An antibody Fv against a DksA C4-type domain protein

Our target is a DksA C4-type domain-containing protein from Bacteroidales, possibly just one domain of it.

Target sequence: MRTERYNEDDFNGFVEELINSSRLEGKESGIAKQMLDKGYDSLSEKQRYIFDKAIENNTVAECQRCGVDIPWCEMLEALDNGGYCGYCQHMMEKINEE

Starting design: VH: EVQLVQSGAEVKKPGASVKVSCKASGYTFTIDWLYWVRQAPGQGLEWIGEIDFTNGQANFNEKFKSRATLTVDTSTSTAYLELSSLRSEDTAVYYCARVSSTSYWGQGTLVTVSS VL: DIQMTQSPSSLSASVGDRVTITCKASQNIYSYFAWFQQKPGKAPKGLIYSASSLYSGVPSRFSGSGSGTDFTLTISSLQPEDFATYYCQQRFGLPWTFGQGTKVEIK

This is the structural model for those sequences.
């Protein structure tokens, strides 16, 4: 995951969801809480490596149908639906109902 | 490394049908969706349709919907485009492609339609 | 159908030049947008997906920007291997559609 995306809307909301859903291990969760409280720039080089890996391991890079970067607000659903953005998930569900 | 390998060139007469294959090889992950594009000589790219490799669900460009059939055979990791009622303007290179951050395209299949 | 209009249709440039190609969509397509490079006799190669994300293995001299209706491909310092035809593509509405292409030639 490109770290430029950490500045997008809903990134902090996604990190909160990872913590609250217990998807992060103990040290990852602690570093994520520090990032939320004090910002990404407050993390040491070693902490950034751990944090960036935790994000990478808990994301879908792009939609498996259309290739869009999946918005942070759709990311947990994408992990569970086979890697689709919300638009493509809707399109696939609509076609099956018809 | 994933490769999409297409069937060889075809020469057809007007009114005939053609079936182009696209086989995934060297594959270490699941293909979900695959789309087909054609390019007439010296022209741009035209999207024909797409198919979900896992269940055969397909969407078409309305221009081709009455003549095109998309299918998959998951046991051989192969997708097929069949185009019927061929005309001379169907002469083109036909490509299969997958949407991915690694960009996978087949090598193309030249279909020539001439009387 | 969503129309994709590229500008310019062709350009001539020298090695080292900064090259900019634009693409306009006939309606809002958000960031459901990609750039491709094609050399004669070869399949297209993906450069940019999601409007601004580089495909794996694409050199960092390529960049994409824009959202909505206006999109730009930039090559910061043109190299000999970059002389090709470039296509934009929308992936929002069916059918998916491409721009008419921009041929980049050696000056």
């Amino acid at each position: 995951m490109r770290t430029e995306r950490y500045n997008e809307d809903d990134f902090n909301g996604f990190v909160e969801e990872l913590i609250n859903s217990s998807r992060l291990e103990g040290k990852e969760s602690g570093i994520a809480k520090q990032m939320l409280d004090k910002g990404y720039d407050s993390l040491s080089e070693k902490q950034r490596y751990i944090f960036d890996k935790a994000i990478e391991n808990n994301t879908v890079a792009e939609c498996q149908r259309c290739g869009v970067d999946i918005p942070w607000c759709e990311m947990l659903e994408a992990l569970d639906n086979g890697g689709y953005c919300g638009y493509c998930q809707h399109m696939m569900e609509k076609i099956n109902e018809e | 490394e994933v490769q999409l390998v297409q069937s060889g060139a075809e020469v057809k007469k007007p009114g005939a049908s053609v079936k182009v294959s696209c086989k995934a090889s060297g594959y270490t992950f699941t293909i979900d969706w695959l789309y087909w594009v054609r390019q007439a000589p010296g022209q741009g790219l035209e999207w024909i349709g797409e198919i979900d490799f896992t269940n055969g669900q397909a969407n078409f460009n309305e221009k081709f919907k009455s003549r095109a059939t998309l299918t998959v055979d998951t046991s051989t990791s192969t997708a097929y485009l069949e185009l019927s009622s061929l005309r001379s303007e169907d002469t083109a290179v036909y490509y299969c492609a997958r949407v991915s951050s690694t960009s996978y395209w087949g090598q193309g299949t030249l279909v020539t339609v001439s009387s | 159908d969503i129309q994709m209009t590229q500008s310019p249709s062709s350009l001539s440039a020298s090695v080292g030049d900064r090259v900019t190609i634009t693409c306009k969509a006939s309606q809002n397509i958000y960031s459901y947008f990609a750039w491709f490079q094609q050399k004669p006799g070869k399949a297209p190669k993906g450069l940019i997906y999601s409007a601004s994300s580089l495909y794996s293995g694409v050199p960092s001299r390529f960049s994409g920007s824009g959202s909505g209706t206006d999109f730009t491909l930039t090559i910061s310092s043109l190299q000999p291997e970059d002389f090709a035809t470039y296509y934009c593509q929308q992936r929002f509405g069916l059918p998916w559609t491409f721009g008419q292409g921009t041929k980049v030639e050696i000056k």

The site consists mainly of a loop from Ala61 to Asp69, joined by Arg2, Gly82, Tyr84 and Cys85, and by helical residues from Tyr87 to Asn96. Binder residues carry H: for the heavy chain or L: for the light, numbered sequentially along each, and unprefixed residues are the target's. Nothing here is measured: every structure and every effect on binding is computed. We compare each candidate with the working design, the best so far.

We begin with H:p.Asp32Gln in CDR-H1, and what it does, basically, is boost predicted binding. Aspartate only rests against Gln64. Glutamine keeps that contact and hydrogen-bonds to Tyr84 and the Gly82 backbone, probably thanks to its longer reach and donor amide. Although H:Ser101 loses a hydrogen bond to Glu62, this becomes the working design.

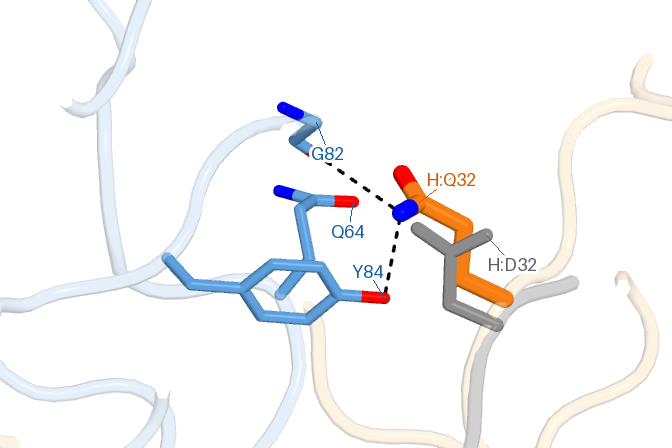
H:p.Asp32Gln beside Gln64, Gly82 and Tyr84, with the old side chain gray, the new one orange and target residues blue. In every panel, a dashed line is a polar contact in that particular model; the discussion ignores those that don't recur across predictions.

With H:p.Val99Ala in CDR-H3, the modelled binder holds the target more firmly. Valine touches Arg65 and Cys66, alanine just Cys66, and H:Ser101 recovers its bond to Glu62. A smaller side chain may let the loops settle together, and we carry it forward.

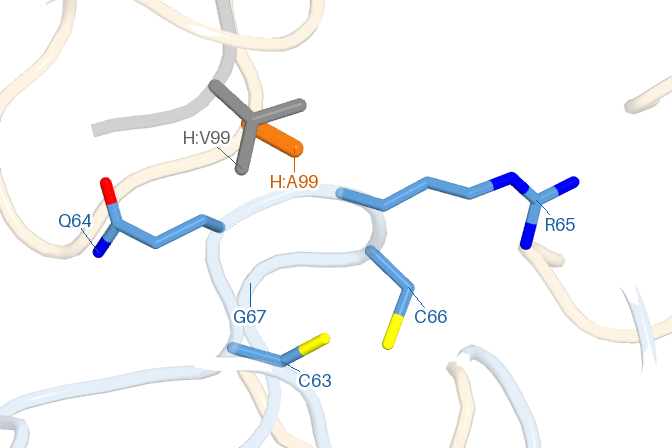
H:p.Val99Ala with the target stretch from Cys63 to Gly67.

In terms of binding, H:p.Arg98Tyr + L:p.Tyr49His + L:p.Phe92Val presumably makes the binder inferior to the working design. In CDR-H3, H:Tyr98 loses arginine's hydrogen bond to Gln64, and neighboring H:Ala99 leaves Cys66. In the framework, L:His49 trades a bond to Arg2 for contact with Glu62, while L:Val92 in CDR-L3 keeps its hold on Tyr87. We cannot single out a cause.

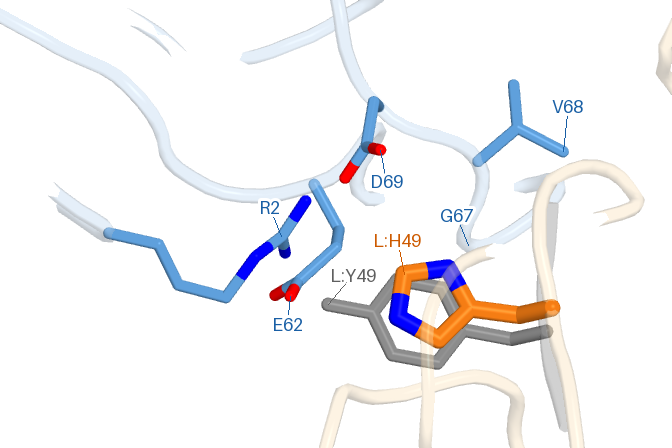
L:p.Tyr49His near Arg2, Glu62 and Asp69.

The complex bearing H:p.Ser101Tyr + L:p.Tyr32Ala + L:p.Phe92Met is likely far looser than the working design's. The original residues bond to Glu62 from CDR-H3, cover Cys66, Val68 and Tyr87 from CDR-L1, and meet Tyr87 from CDR-L3, respectively. Removing the light-chain rings could be costly, but this binder cannot be placed reliably, so we have no new contacts to read.

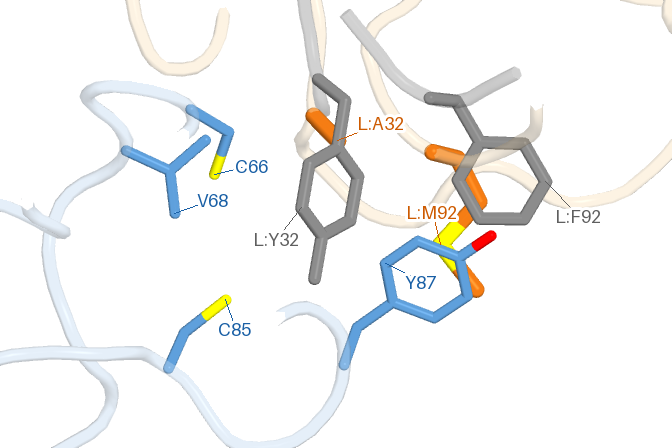
L:p.Tyr32Ala and L:p.Phe92Met with Cys66, Val68, Cys85 and Tyr87.

What L:p.Phe92Ile does is leave predicted binding about as it was. Isoleucine still lies against Tyr87, although the backbone hydrogen bond goes. Another hydrophobic side chain apparently serves here, but without a gain we keep phenylalanine.

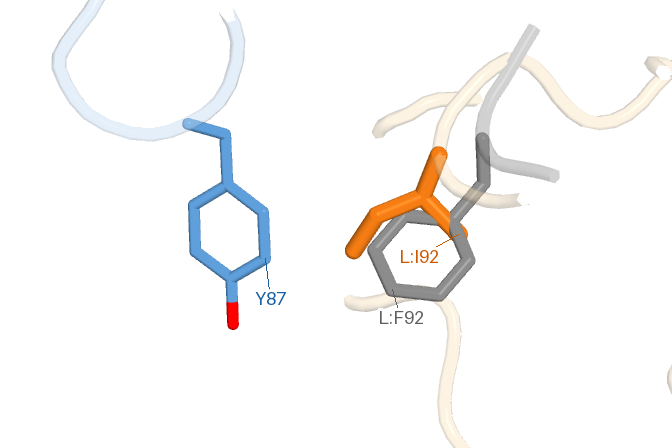
L:p.Phe92Ile next to Tyr87.

With L:p.Tyr32Trp, the binder is predicted to hold the target far less firmly. Tryptophan meets Cys66, Val68 and Tyr87 just as tyrosine does, so the contacts don't explain the drop. Perhaps the larger ring fits poorly.

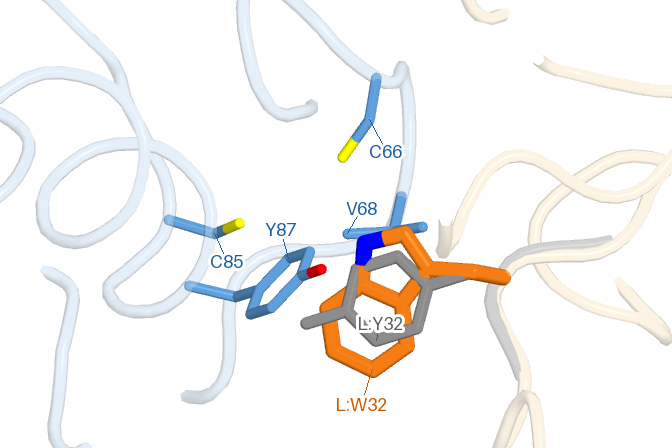
L:p.Tyr32Trp with Cys66, Val68, Cys85 and Tyr87.

For binding, L:p.Ser31Lys + L:p.Tyr49Arg + L:p.Leu94Glu presumably makes the binder superior to the working design. L:Lys31 in CDR-L1 only grazes Val68, as serine does. L:Arg49 gives up tyrosine's bond to Arg2 and sits near that like charge, but it forms a salt bridge with Asp69, bonds to the Gly67 backbone and touches Glu62. In CDR-L3, L:Glu94 turns a glancing contact with Arg65 into a salt bridge. Elsewhere, H:Gln57 gains a bond to the Met92 backbone. Charge pairing is a plausible reason, though no substitution is isolated, and all three go forward.

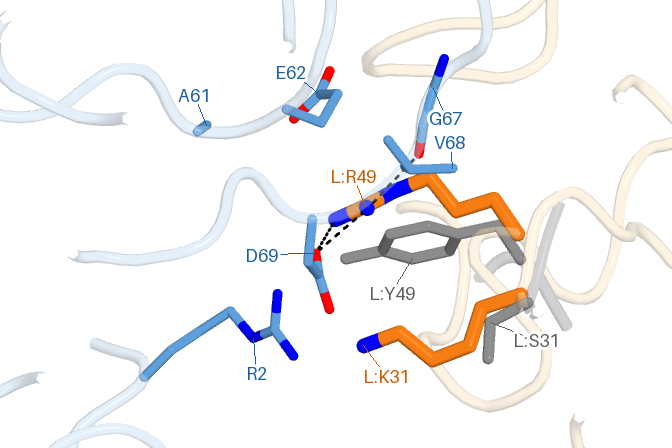
L:p.Tyr49Arg and L:p.Ser31Lys with Arg2, Glu62, Gly67, Val68 and Asp69.

With H:p.Ser101Tyr alone, the complex is likely no tighter or looser than the working design's. Tyrosine retains the backbone bond to Glu62, replaces serine's side-chain bond with one to Gln64, and leans on both residues. It looks like an even trade, so serine stays. This also points to the light-chain changes in the earlier combination, although the background now differs.

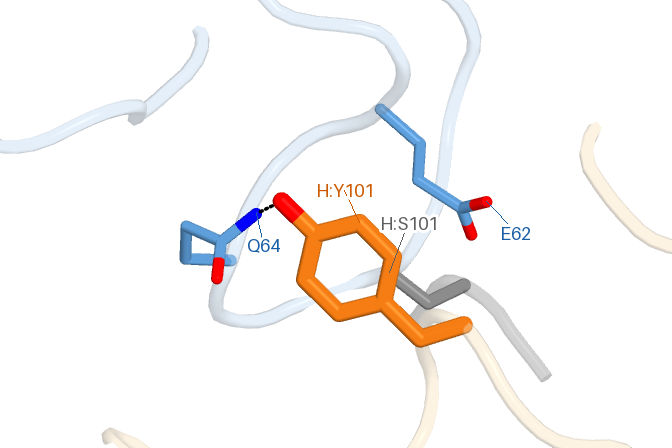
H:p.Ser101Tyr beside Glu62 and Gln64.

What H:p.Gln57Asn in CDR-H2 does, basically, is leave expected binding unchanged. The shorter amide stays against Ile95 and bonds to Asn96 instead of the Met92 backbone. Either partner seems to do, and we keep glutamine.

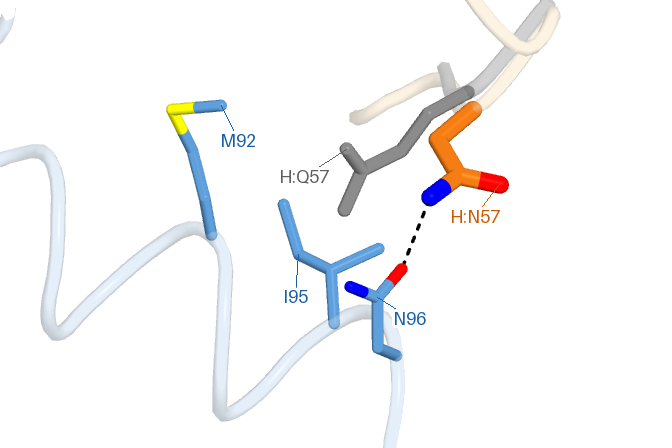
H:p.Gln57Asn with Met92, Ile95 and Asn96.

With L:p.Lys31Phe, the modelled binder holds the target about as firmly. The ring settles against Val68 and Pro71, where lysine merely brushes Val68. Meanwhile H:Ser100 gains a bond to Glu62 and L:Arg49 loses touch with it. The extra hydrophobic contact brings no clear benefit, so lysine remains.

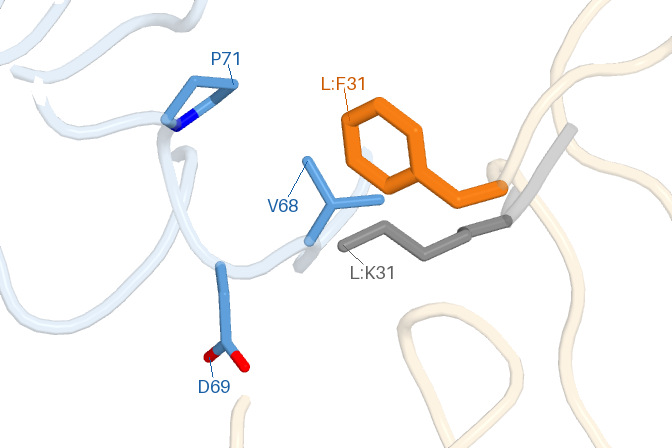
L:p.Lys31Phe near Val68, Asp69 and Pro71.

As a binder, the candidate with H:p.Gln57Val + H:p.Ser100Arg + L:p.Trp96Tyr is presumably far inferior to the working design. H:Val57 loses the Met92 bond and only skims Ile95 and Asn96. In CDR-H3, H:Arg100 turns serine's simple contact with Glu62 into a salt bridge and bonds to Gln64, but H:Arg98 and H:Ala99 lose Gln64 and Cys66, respectively. In CDR-L3, L:Tyr96 exchanges tryptophan's packing against Arg65 and Cys66 for a hydrogen bond to Arg65. The new polar contacts evidently cannot rescue the combination.

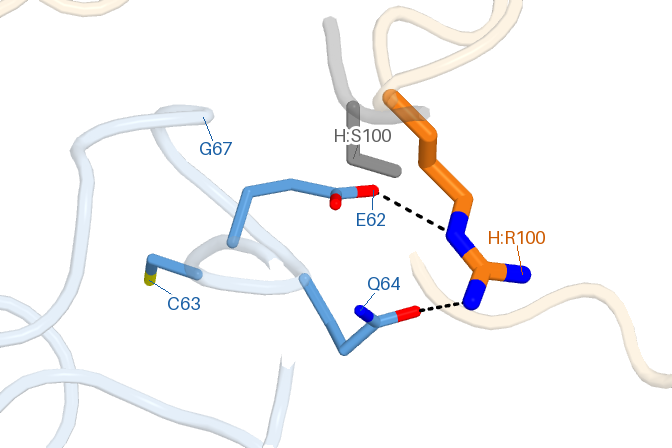
H:p.Ser100Arg with Glu62, Cys63, Gln64 and Gly67.

The complex bearing only L:p.Trp96Tyr is likely far looser than the working design's. Again a bond to Arg65 replaces the packing, and H:Ser101 loses a bond to Glu62. This substitution alone could account for the previous result, suggesting that tryptophan's broad surface matters more here than a hydroxyl.

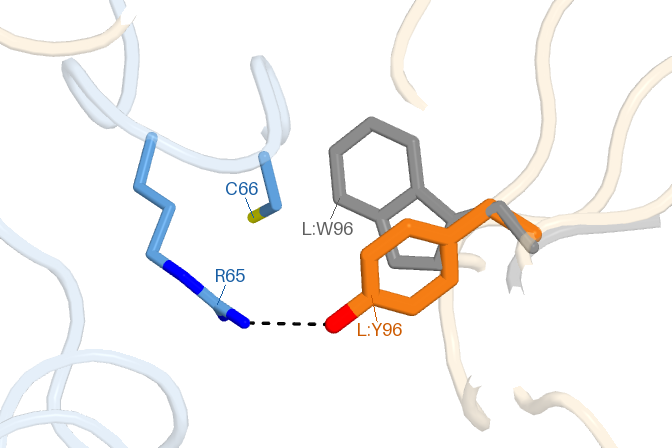
L:p.Trp96Tyr beside Arg65 and Cys66.

What H:p.Ala99Phe does is sharply reduce predicted binding. Phenylalanine loses alanine's contact with Cys66 and finds no stable replacement. H:Tyr35 gains a bond to the Arg65 backbone, but H:Gln32, H:Gln57 and H:Arg98 lose theirs to Gly82, Met92 and Gln64. Since alanine also outdoes valine, we can infer that space is tight.

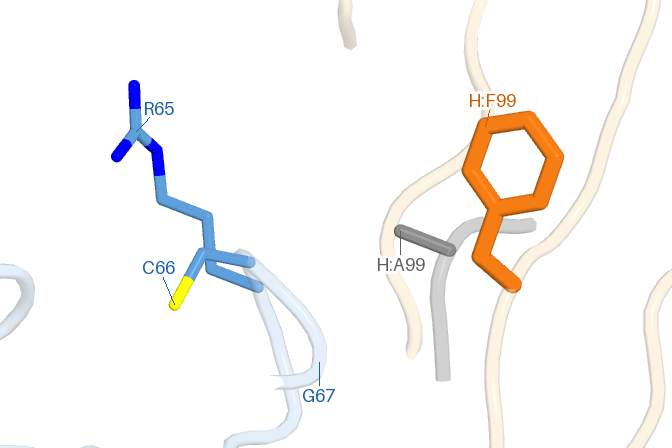
H:p.Ala99Phe with Arg65, Cys66 and Gly67.

With H:p.Arg98Ser, the binder is expected to hold the target about as firmly. Arginine's hydrogen bond to Gln64 disappears with nothing in its place. That bond seems dispensable, so its loss alone probably doesn't explain the earlier result with H:Tyr98. Arginine stays, as there is no gain.

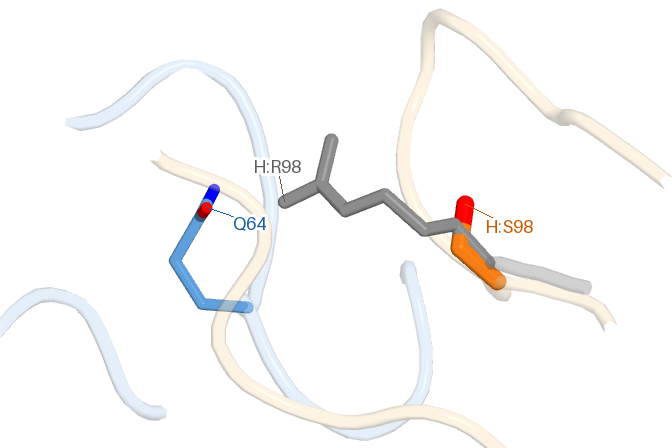
H:p.Arg98Ser near Gln64.

In terms of binding, L:p.Ser53Gly in CDR-L2 presumably makes the binder inferior to the working design. Serine bonds to Arg2 and Asp69, whereas glycine has no hydroxyl and only brushes Arg2. H:Ser100 gains a bond to Glu62 as L:Arg49 leaves it, which apparently does not compensate.

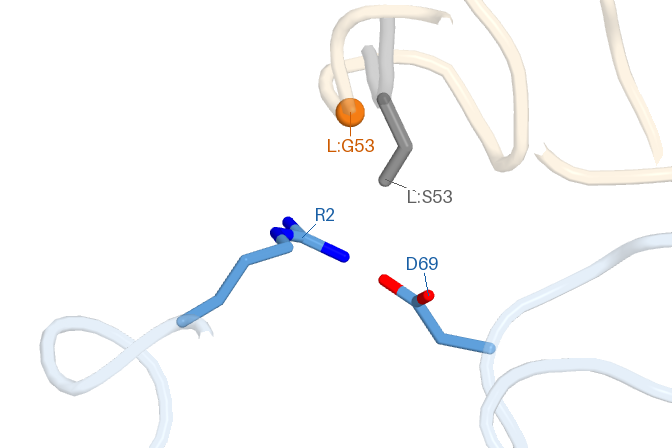
L:p.Ser53Gly with Arg2 and Asp69.

The complex bearing L:p.Ser50Tyr, also in CDR-L2, is likely looser than the working design's. Tyrosine still touches Val68 and Asp69 but lacks serine's bond to the Asp69 backbone. L:Ser53 loses its bond to Arg2, and we see the same exchange at Glu62. The ring may be too bulky to lie close to this loop.

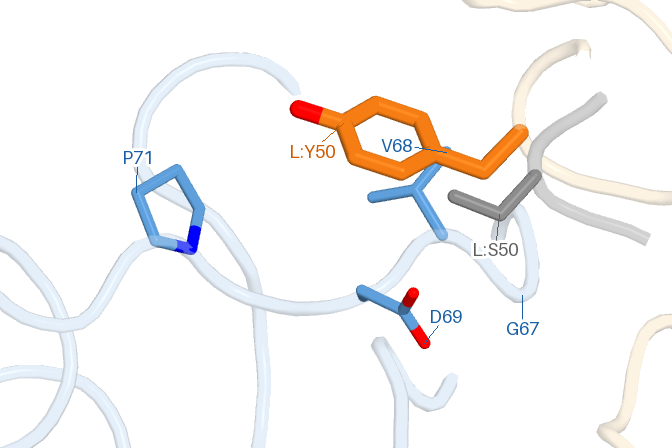
L:p.Ser50Tyr with Gly67, Val68, Asp69 and Pro71.

What L:p.Ser50Arg does, basically, is cut predicted binding steeply. A positive charge near Asp69 might seem attractive, yet no dependable arrangement of the complex emerges, leaving no contacts to compare. Together with tyrosine, this suggests that the position needs serine's small size.

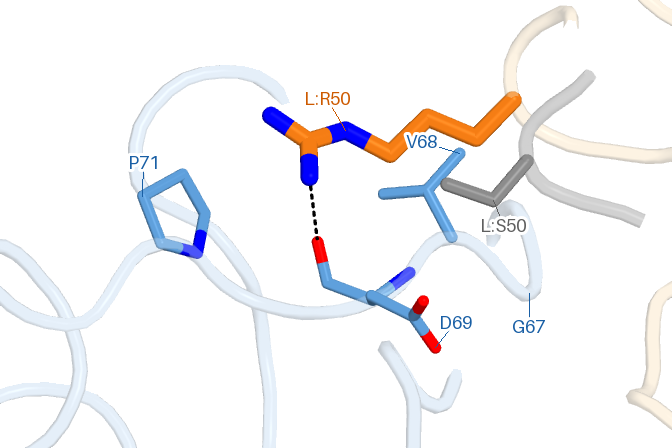
L:p.Ser50Arg with Gly67, Val68, Asp69 and Pro71.

With H:p.Asn59Leu in CDR-H2, the modelled binder holds the target about as firmly. Leucine keeps asparagine's contact with Ile95 and adds Met91, while H:Gln57 loses its bond to Met92. These changes may cancel, and we keep asparagine.

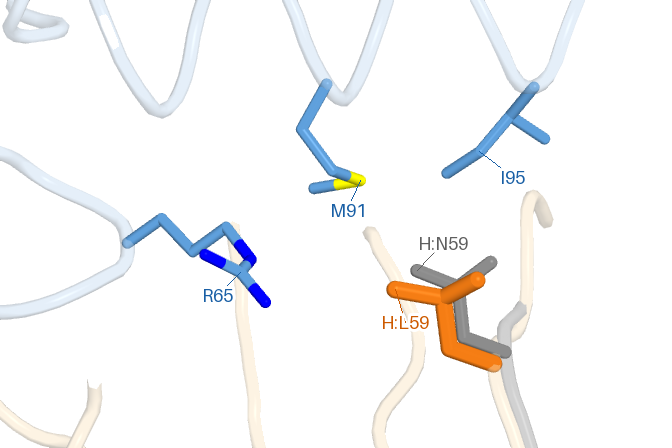
H:p.Asn59Leu with Arg65, Met91 and Ile95.

The best design overall therefore carries H:p.Asp32Gln + H:p.Val99Ala + L:p.Ser31Lys + L:p.Tyr49Arg + L:p.Leu94Glu. It is predicted to bind far better than the start, with a confidently modelled interface.

Final design: VH: EVQLVQSGAEVKKPGASVKVSCKASGYTFTIQWLYWVRQAPGQGLEWIGEIDFTNGQANFNEKFKSRATLTVDTSTSTAYLELSSLRSEDTAVYYCARASSTSYWGQGTLVTVSS VL: DIQMTQSPSSLSASVGDRVTITCKASQNIYKYFAWFQQKPGKAPKGLIRSASSLYSGVPSRFSGSGSGTDFTLTISSLQPEDFATYYCQQRFGEPWTFGQGTKVEIK

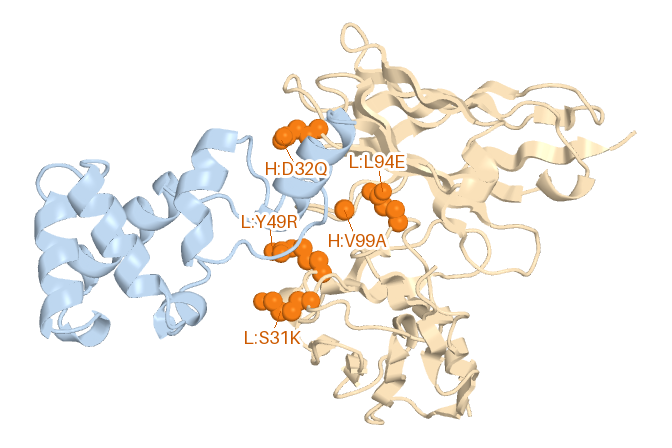
The whole final complex, with the target pale blue, the binder pale orange and side chains that differ from the start as orange spheres.

So what does this target want? The predictions favor a close fit around the Arg65 to Asp69 loop, with L:Trp96 and L:Tyr32 as aromatic cover, a small H:Ala99 at Cys66, and small hydroxyls at L:Ser50 and L:Ser53 for Asp69 and Arg2. They favor the neutral amide of H:Gln32 toward Gly82 and Tyr84 and, as part of a combination, the complementary charges of L:Arg49 at Asp69 and L:Glu94 at Arg65. H:Trp33 and H:Glu50 at Arg65, and L:Arg91 at Cys66, also line the interface but are never varied.

There seems to be more freedom at H:57, H:59, H:98, H:101, L:31 and L:92, where added contacts, when they appear, bring no clear predicted gain. What the predictions disfavor is bulk at H:99 or L:50, removing the L:Ser53 hydroxyl, and swapping tyrosine for tryptophan, or the reverse, at L:32 and L:96.